Client: My target is a peptidoglycan binding-like domain-containing protein from Micromonosporaceae: MFRRLLRLGLTALLTVTTVGGAVAISSPAQAALPHCNGAGVYTSTWSGARGATAWIPAYVSSTINFNCLLIRGDHSSGVGELQRTLTGIYSRYLGPNGVDNDFGGYTQSALRSVQADIGISADGEYGPQTRDNLCWRWTGSDNSCIWLNNNH

My starting minibinder is: QLTPEMQKIAADYERLREYRKTDPEKARRYLKFFALAVKDEVEEAERRGNEADARTYRGMVEAIEELLAQ

The two are predicted to dock like this:
């Protein structure tokens, strides 16, 4: 049985941090993945369109981190970029407000439906597995998509 | 009594019902995904043991499916 909290790296407390000692005793809590708070430009390594770019969800701080999560209740431009792919590439209905940067029930249902169609865990939650398996709206055309890498 | 979320769903039902006059093929696609979203609300209400809400959402699913059958 999976839980939404398990998406955040539930094993975060296993690791022990050893400071200066030869023996490893305690570990730092394994960090759960952050929620995406924005978007970044990803340059694809997919052999079919190497070098093509897409805007995808990211955790933006001093760096841009594409290993991040989106779930129901999240609000950001990262949600908006996910929504643009769900409706523009996968033709899903996002409700009356369309691309609104709000991860609501319509967006959750649309994502779950796409995940089922492409054969991954259909939990309606965004993370690295979904990121790598979506064909993302290409920055060069609203009607074309690109894979981010060859692992799809 | 309809919750605010149920009121939004009811309003969207009427909007998509009307949209069939403008673009029936797109409206039908949208209605299919709309039904899936409301079915998710049925499952959530059932998981929480809220039988009144589950019954209301099931009725909404039936109404959407009736539109799809037309």
């Amino acid at each position: 049985m999976f839980r939404r909290l398990l998406r955040l790296g539930l094993t975060a407390l296993l690791t022990v941090t050893t400071v200066g000692g030869a023996v490893a005793i305690s570990s730092p809590a394994q960090a759960a993945l952050p929620h995406c708070n924005g978007a970044g430009v990803y340059t694809s390594t997919w052999s079919g369109a190497r070098g093509a770019t897409a805007w995808i969800p990211a955790y933006v701080s001093s760096t841009i981190n594409f290993n991040c999560l989106l779930i129901r209740g999240d609000h950001s431009s990262g949600v908006g970029e996910l929504q643009r792919t769900l409706t523009g590439i996968y033709s899903r209905y996002l409700g009356p407000n369309g691309v609104d940067n709000d991860f609501g029930g319509y967006t959750q249902s649309a994502l779950r439906s796409v995940q089922a169609d492409i054969g991954i865990s259909a939990d309606g939650e965004y993370g690295p597995q979904t990121r790598d398996n979506l064909c993302w709206r290409w920055t060069g055309s609203d009607n074309s998509c690109i894979w981010l890498n060859n692992n799809h | 009594q309809l919750t605010p979320e149920m009121q939004k769903i009811a309003a969207d039902y009427e909007r998509l019902r009307e949209y069939r006059k403008t673009d029936p093929e797109k409206a039908r696609r949208y209605l299919k995904f709309f039904a899936l979203a409301v079915k998710d609300e049925v499952e959530e209400a059932e998981r929480r043991g809220n039988e009144a809400d589950a019954r209301t959402y099931r009725g909404m699913v039936e109404a959407i499916e009736e539109l799809l059958a037309q």

Where do they meet?

Consultant: Two binder helices cover the target's Ser91, Arg92, Tyr93, Pro96 and Arg72, which lie in loops, and its helical Tyr106, Ser109 and Arg112. No binder here has been made or tested, so structures and binding effects are all predictions.

Client: Take the start as the reference, the best design so far. Binder Asp12, in helix 1, hydrogen-bonds to target Tyr93 and Tyr106, while Phe33, in helix 2, rests on target Arg92. Which way, if any, would D12E with F33S move binding?

Consultant: Downward, by prediction. The binder shifts and Glu12 loses both hydrogen bonds. Binder Arg15 and Leu16 lose their contacts too, which new ones, including a bond from Ser33 to the target's Tyr93 backbone, apparently cannot offset. Neither change can be blamed alone.

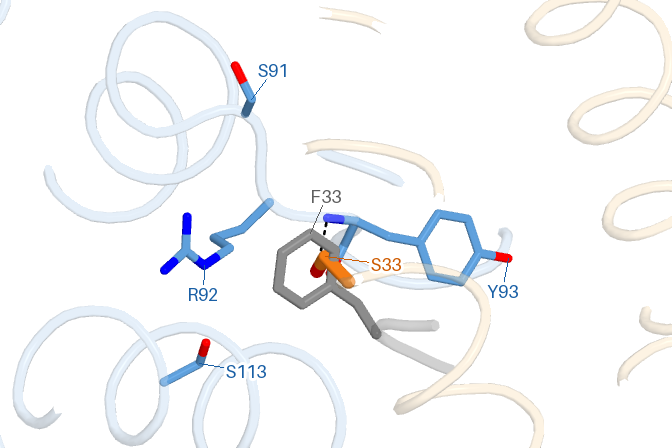
F33S beside target Arg92 and Tyr93, with the old side chain gray, the new one orange and the target's residues blue. These views use one predicted model apiece and draw its polar contacts as dashes; the discussion ignores those that don't recur across predictions.

Client: Leu16, in binder helix 1, lies against target Tyr93. How does L16K affect affinity?

Consultant: Predicted affinity decreases sharply, and no reliable binding pose emerges. Leucine probably gives the ring a nonpolar cover, where a charged lysine is costly to bury.

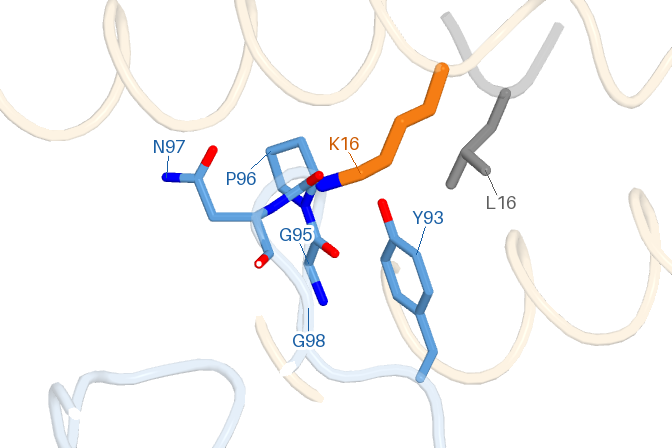
L16K overlaid on the reference pose, near target Tyr93 and Pro96.

Client: Binder Tyr30 touches that same tyrosine from helix 2. What is the expected affinity change for Y30D?

Consultant: An increase, so this variant becomes the reference. Asp30 still sits against target Tyr93, and the contacts alone do not explain the gain.

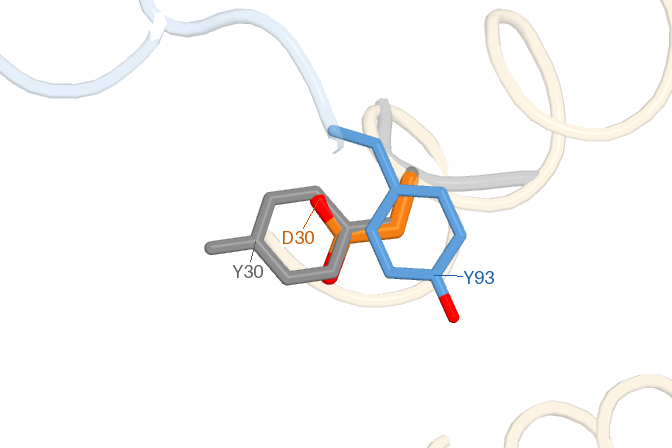
Y30D beside target Tyr93.

Client: Glu43, in binder helix 2, has no lasting target contact. Is binding better after E43D?

Consultant: Not better; it is predicted to be about unchanged. Asp43 finds no steady partner either, so shortening the side chain probably costs little.

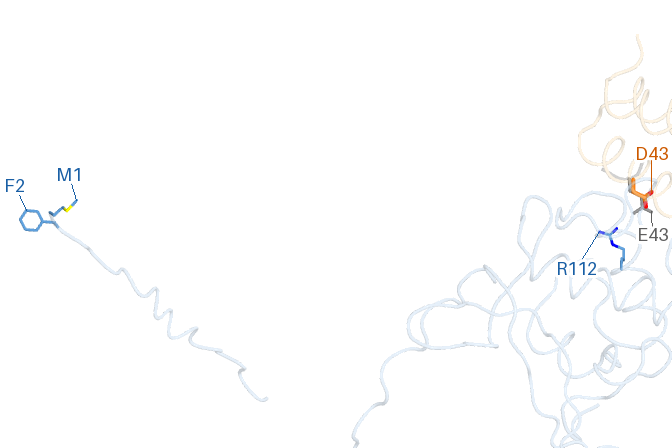
E43D with target Met1, Phe2 and Arg112.

Client: Besides bonding to both tyrosines, binder Asp12 nestles against target Tyr93 and Pro96. Could D12G weaken the interaction?

Consultant: Yes, a large weakening is predicted, with no dependable pose. Glycine removes the hydrogen-bonding side chain and may also loosen the helix.

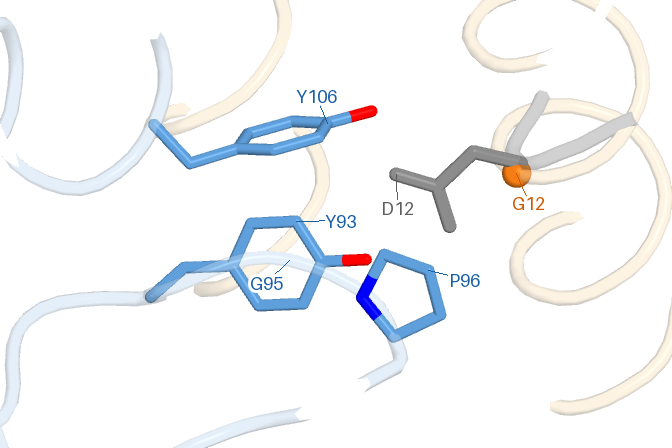
D12G overlaid on the reference pose, near target Tyr93, Pro96 and Tyr106.

Client: Arg47, in binder helix 2, only grazes target Arg4. In what direction would R47S move binding?

Consultant: Predicted binding stays about put. Ser47 has no steady contact, while binder Phe33 picks up one with target Tyr93. The glancing touch seems dispensable.

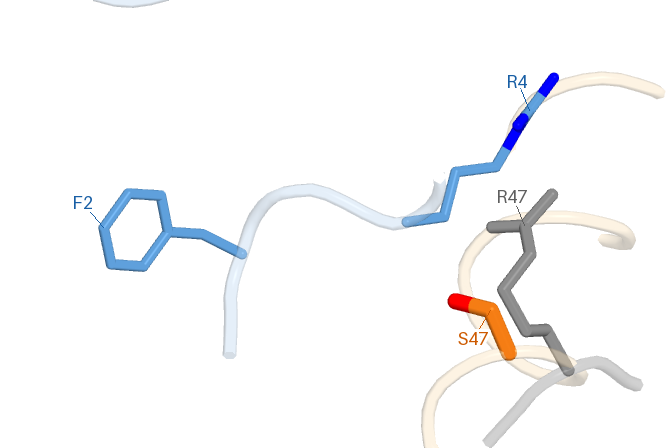
R47S with target Phe2 and Arg4.

Client: Return to binder Asp12 and its bonds to target Tyr93 and Tyr106. Evaluate D12E alone.

Consultant: Computed affinity decreases. Glu12 keeps its contacts with target Tyr93 and Pro96 but loses the Tyr106 bond, and binder Arg15 loses its bond to Tyr93. The charge is the same, so the extra length probably spoils the geometry.

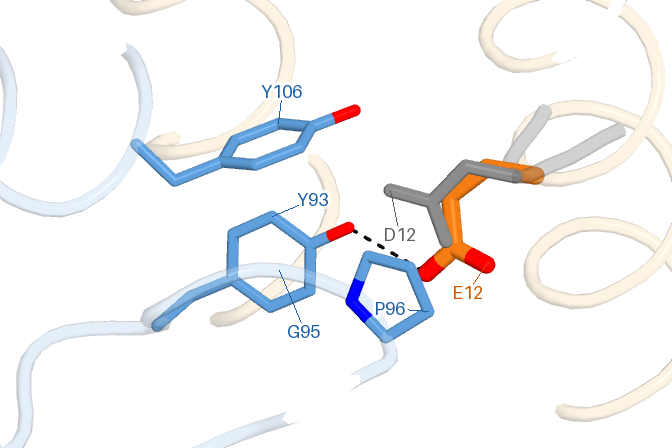
D12E among target Tyr93, Pro96 and Tyr106.

Client: Arg15, in binder helix 1, bonds to target Tyr93 and touches Pro96, while binder Phe33 meets target Arg92. What is expected of affinity for R15E with F33R?

Consultant: A large predicted decrease, without a convincing pose. Glu15 might repel the binder's own Asp12, and Arg33 might repel target Arg92, but their effects cannot be separated.

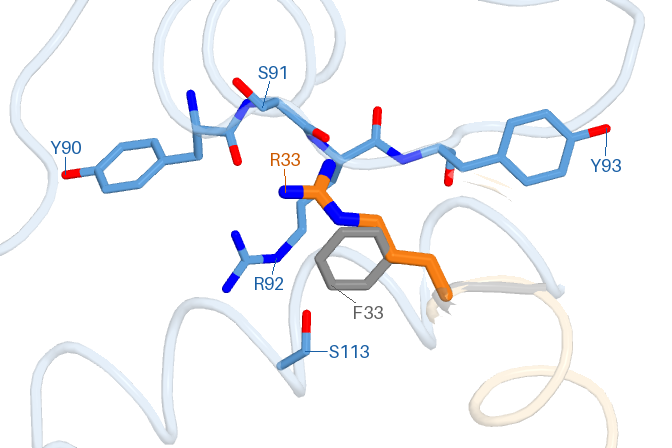
F33R overlaid on the reference pose, near target Arg92 and Tyr93.

Client: Binder Glu43 still lacks a steady partner. Is binding better after E43Y, or not?

Consultant: Not better; much the same in the predictions. The ring makes no lasting contact, so its added surface apparently goes unused.

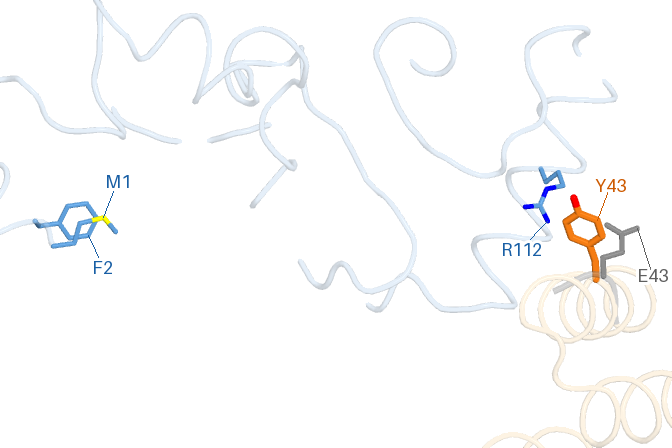
E43Y with target Met1, Phe2 and Arg112.

Client: Phe34, in binder helix 2, presses against both target Tyr93 and Tyr106. Could F34M weaken the interaction?

Consultant: Yes, it is expected to. Met34 reaches only Tyr106, although binder Phe33 now touches Tyr93. A flexible chain probably bridges the two tyrosines less well than a flat ring.

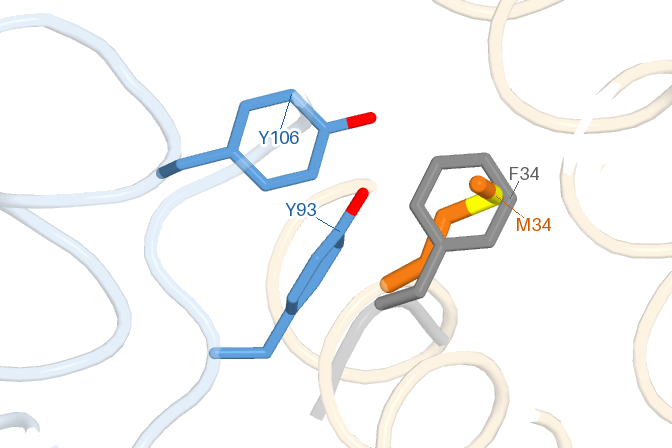
F34M beside target Tyr93 and Tyr106.

Client: Which way would binding move if F34W replaced that bridging phenylalanine?

Consultant: Far downward, by prediction, with no trustworthy pose. Tryptophan is aromatic but probably too bulky for the space.

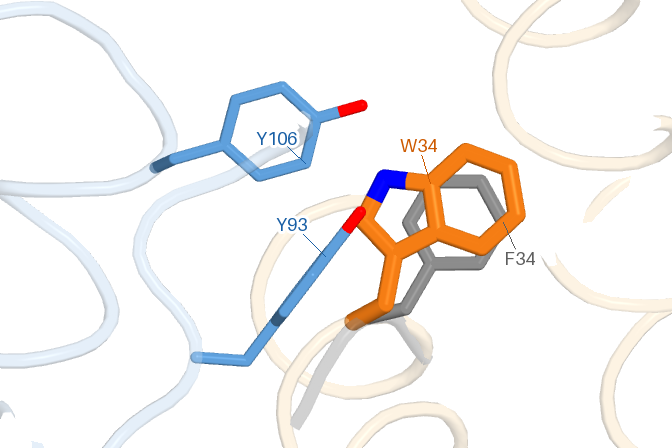
F34W overlaid on the reference pose, near target Tyr93 and Tyr106.

Client: And what is the effect of F34E, facing those same target tyrosines?

Consultant: Modelled affinity falls steeply, and the binder cannot be placed reliably. The likely cost is losing the ring while burying a charge.

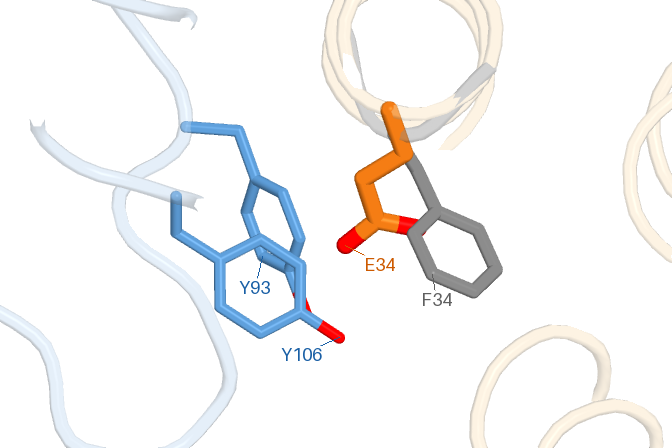
F34E overlaid on the reference pose, near target Tyr93 and Tyr106.

Client: Next door, binder Phe33 leans on target Arg92. What affinity change should I expect from F33N?

Consultant: A large predicted decrease, with the pose left uncertain. A small amide probably cannot replace the broad face that a ring offers arginine.

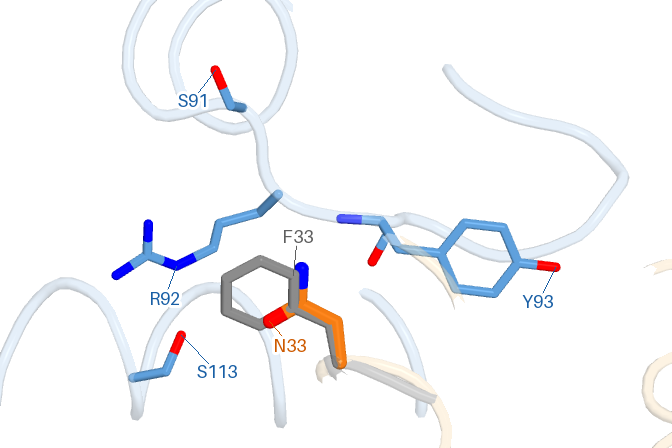
F33N overlaid on the reference pose, near target Arg92 and Tyr93.

Client: Asp40, in binder helix 2, hydrogen-bonds to target Ser109 and forms a salt bridge with Arg112. Is binding better after D40N?

Consultant: Better, yes, by prediction, and D40N joins Y30D in the reference. Asn40 hydrogen-bonds to target Gln108 and Arg112. Binder Glu43 takes over the salt bridge, and the backbone of binder Leu36 bonds to target Ser109. The neutral amide seems to allow a wider polar network.

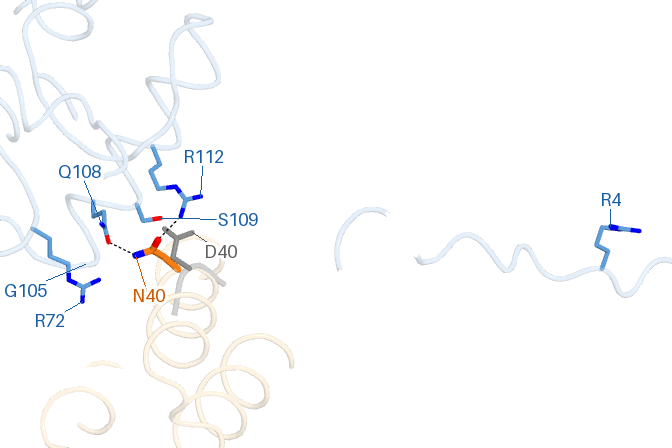
D40N among target Gln108, Ser109 and Arg112.

Client: In the same helix, binder Ala37 touches target Tyr106 and bonds through its backbone to Ser109, while binder Glu41 forms a salt bridge with target Arg72. Could A37L with E41D weaken the interaction?

Consultant: Yes, severely in the predictions, leaving no credible pose. Leucine may crowd Tyr106 and aspartate may fall short of Arg72; either or both could be responsible.

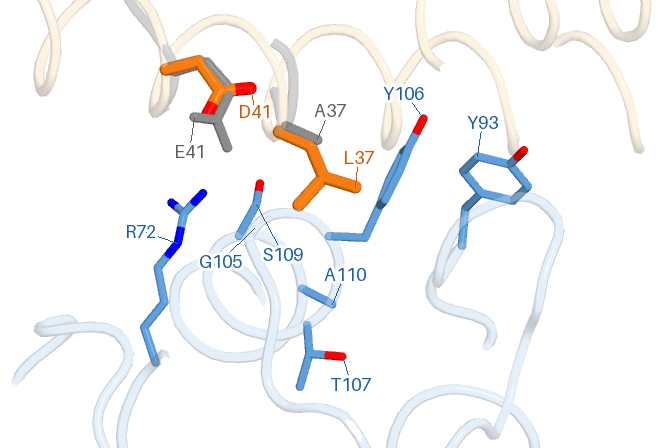
A37L and E41D overlaid on the reference pose, near target Arg72, Tyr106 and Ser109.

Client: In this reference, Arg29 of binder helix 2 just brushes target Ser91, and binder Phe33 lies against target Arg92 and Tyr93. Where would R29H with F33Y move binding?

Consultant: Upward, as modelled, so both enter the reference. His29 settles against Ser91 and hydrogen-bonds to its backbone. Tyr33 gives up Tyr93 but keeps a ring on Arg92 and adds a hydrogen bond to it. Either new bond may help, so the credit belongs to the pair.

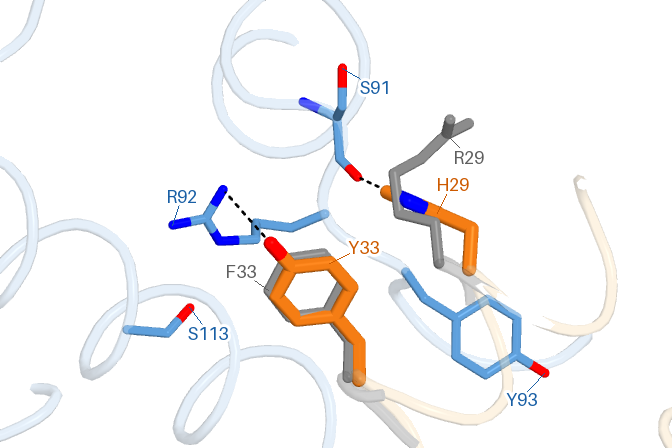
R29H and F33Y beside target Ser91, Arg92 and Tyr93.

Client: Binder Asp12 still bonds to target Tyr93 and Tyr106. Evaluate the effect of D12T.

Consultant: Predicted affinity decreases greatly. Thr12 only skims those tyrosines and target Pro96. Its short, branched side chain probably cannot reproduce the carboxylate's bonds.

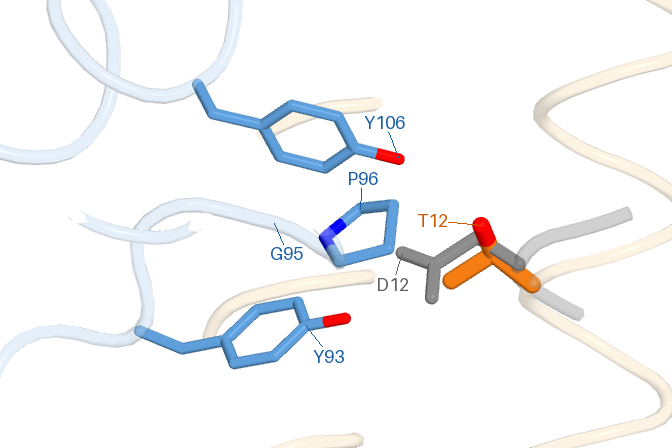
D12T among target Tyr93, Pro96 and Tyr106.

Client: Binder His29 bonds to target Ser91, while Glu44, further along helix 2, scarcely reaches target Arg72 and Gln108. What is the expected affinity change for H29A with E44W?

Consultant: None to speak of, so the reference stands. Ala29 loses Ser91, while Trp44 lies against Arg72 and Gln108. A loss and a gain may cancel, or both may be small.

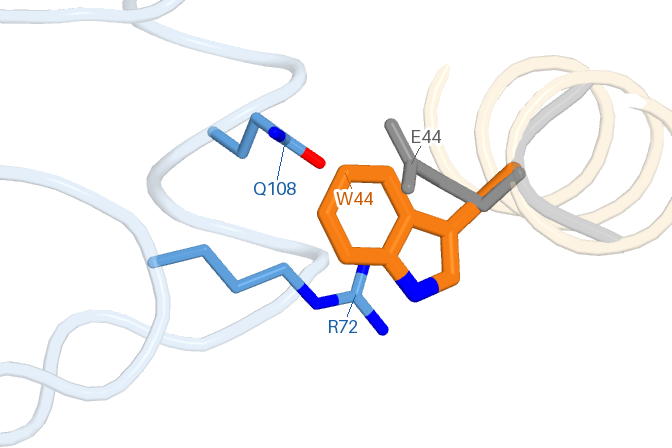
E44W near target Arg72 and Gln108, with the old binder overlaid on the new pose.

Client: Binder Phe34 still spans target Tyr93 and Tyr106. Could F34Y weaken the interaction?

Consultant: Yes, it is predicted to weaken it greatly, and no reliable pose remains. Even one added hydroxyl seems to lack room or a bonding partner there.

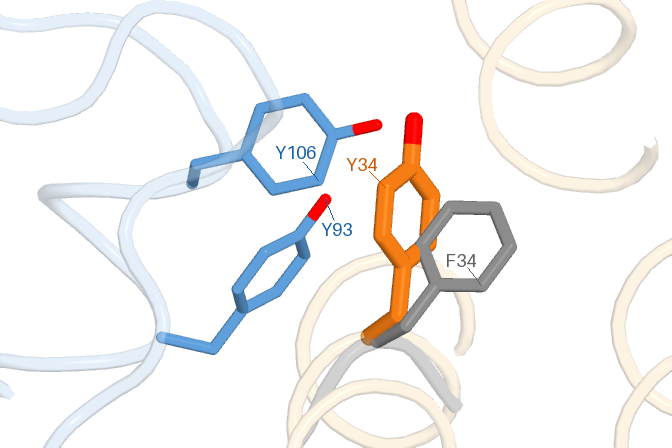
F34Y overlaid on the reference pose, near target Tyr93 and Tyr106.

Client: Which design comes out best overall?

Consultant: The one carrying R29H, Y30D, F33Y and D40N. It is predicted to be far better than the start, with a confidently modelled interface: QLTPEMQKIAADYERLREYRKTDPEKARHDLKYFALAVKNEVEEAERRGNEADARTYRGMVEAIEELLAQ

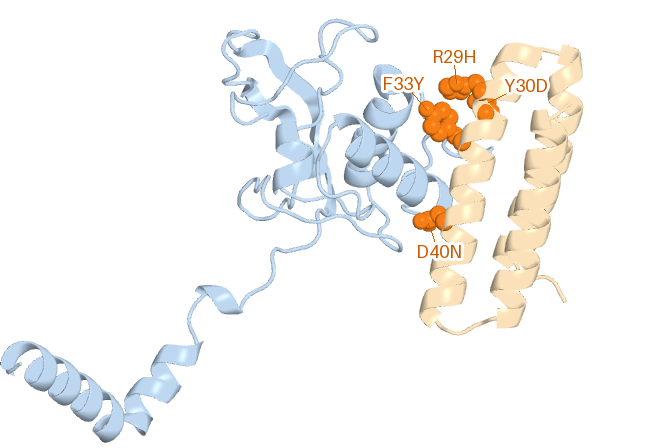
The final complex, with the target pale blue, the binder pale orange and side chains that differ from the start as orange spheres.

Client: So what does this target want from a binder?

Consultant: The predictions favor a close fit around target Tyr93 and Tyr106. On the binder, that means Asp12 bonding to both, Phe34 touching both, and Arg15, Leu16 and Asp30 surrounding Tyr93. They also favor a ring at binder position 33 against target Arg92, with Tyr33 doing well alongside His29. Further along, neutral Asn40 suits target Gln108 and Arg112, with binder Glu41 and Glu43 supplying salt bridges to target Arg72 and Arg112.

They argue against lengthening or removing the acid at binder position 12, lysine at 16, asparagine at 33, and larger, more polar or more flexible side chains at 34. R15E with F33R and A37L with E41D are also disfavored, though only as pairs. Position 47 looks tolerant, while the tolerance at 43 is seen only before Glu43 gains its salt bridge.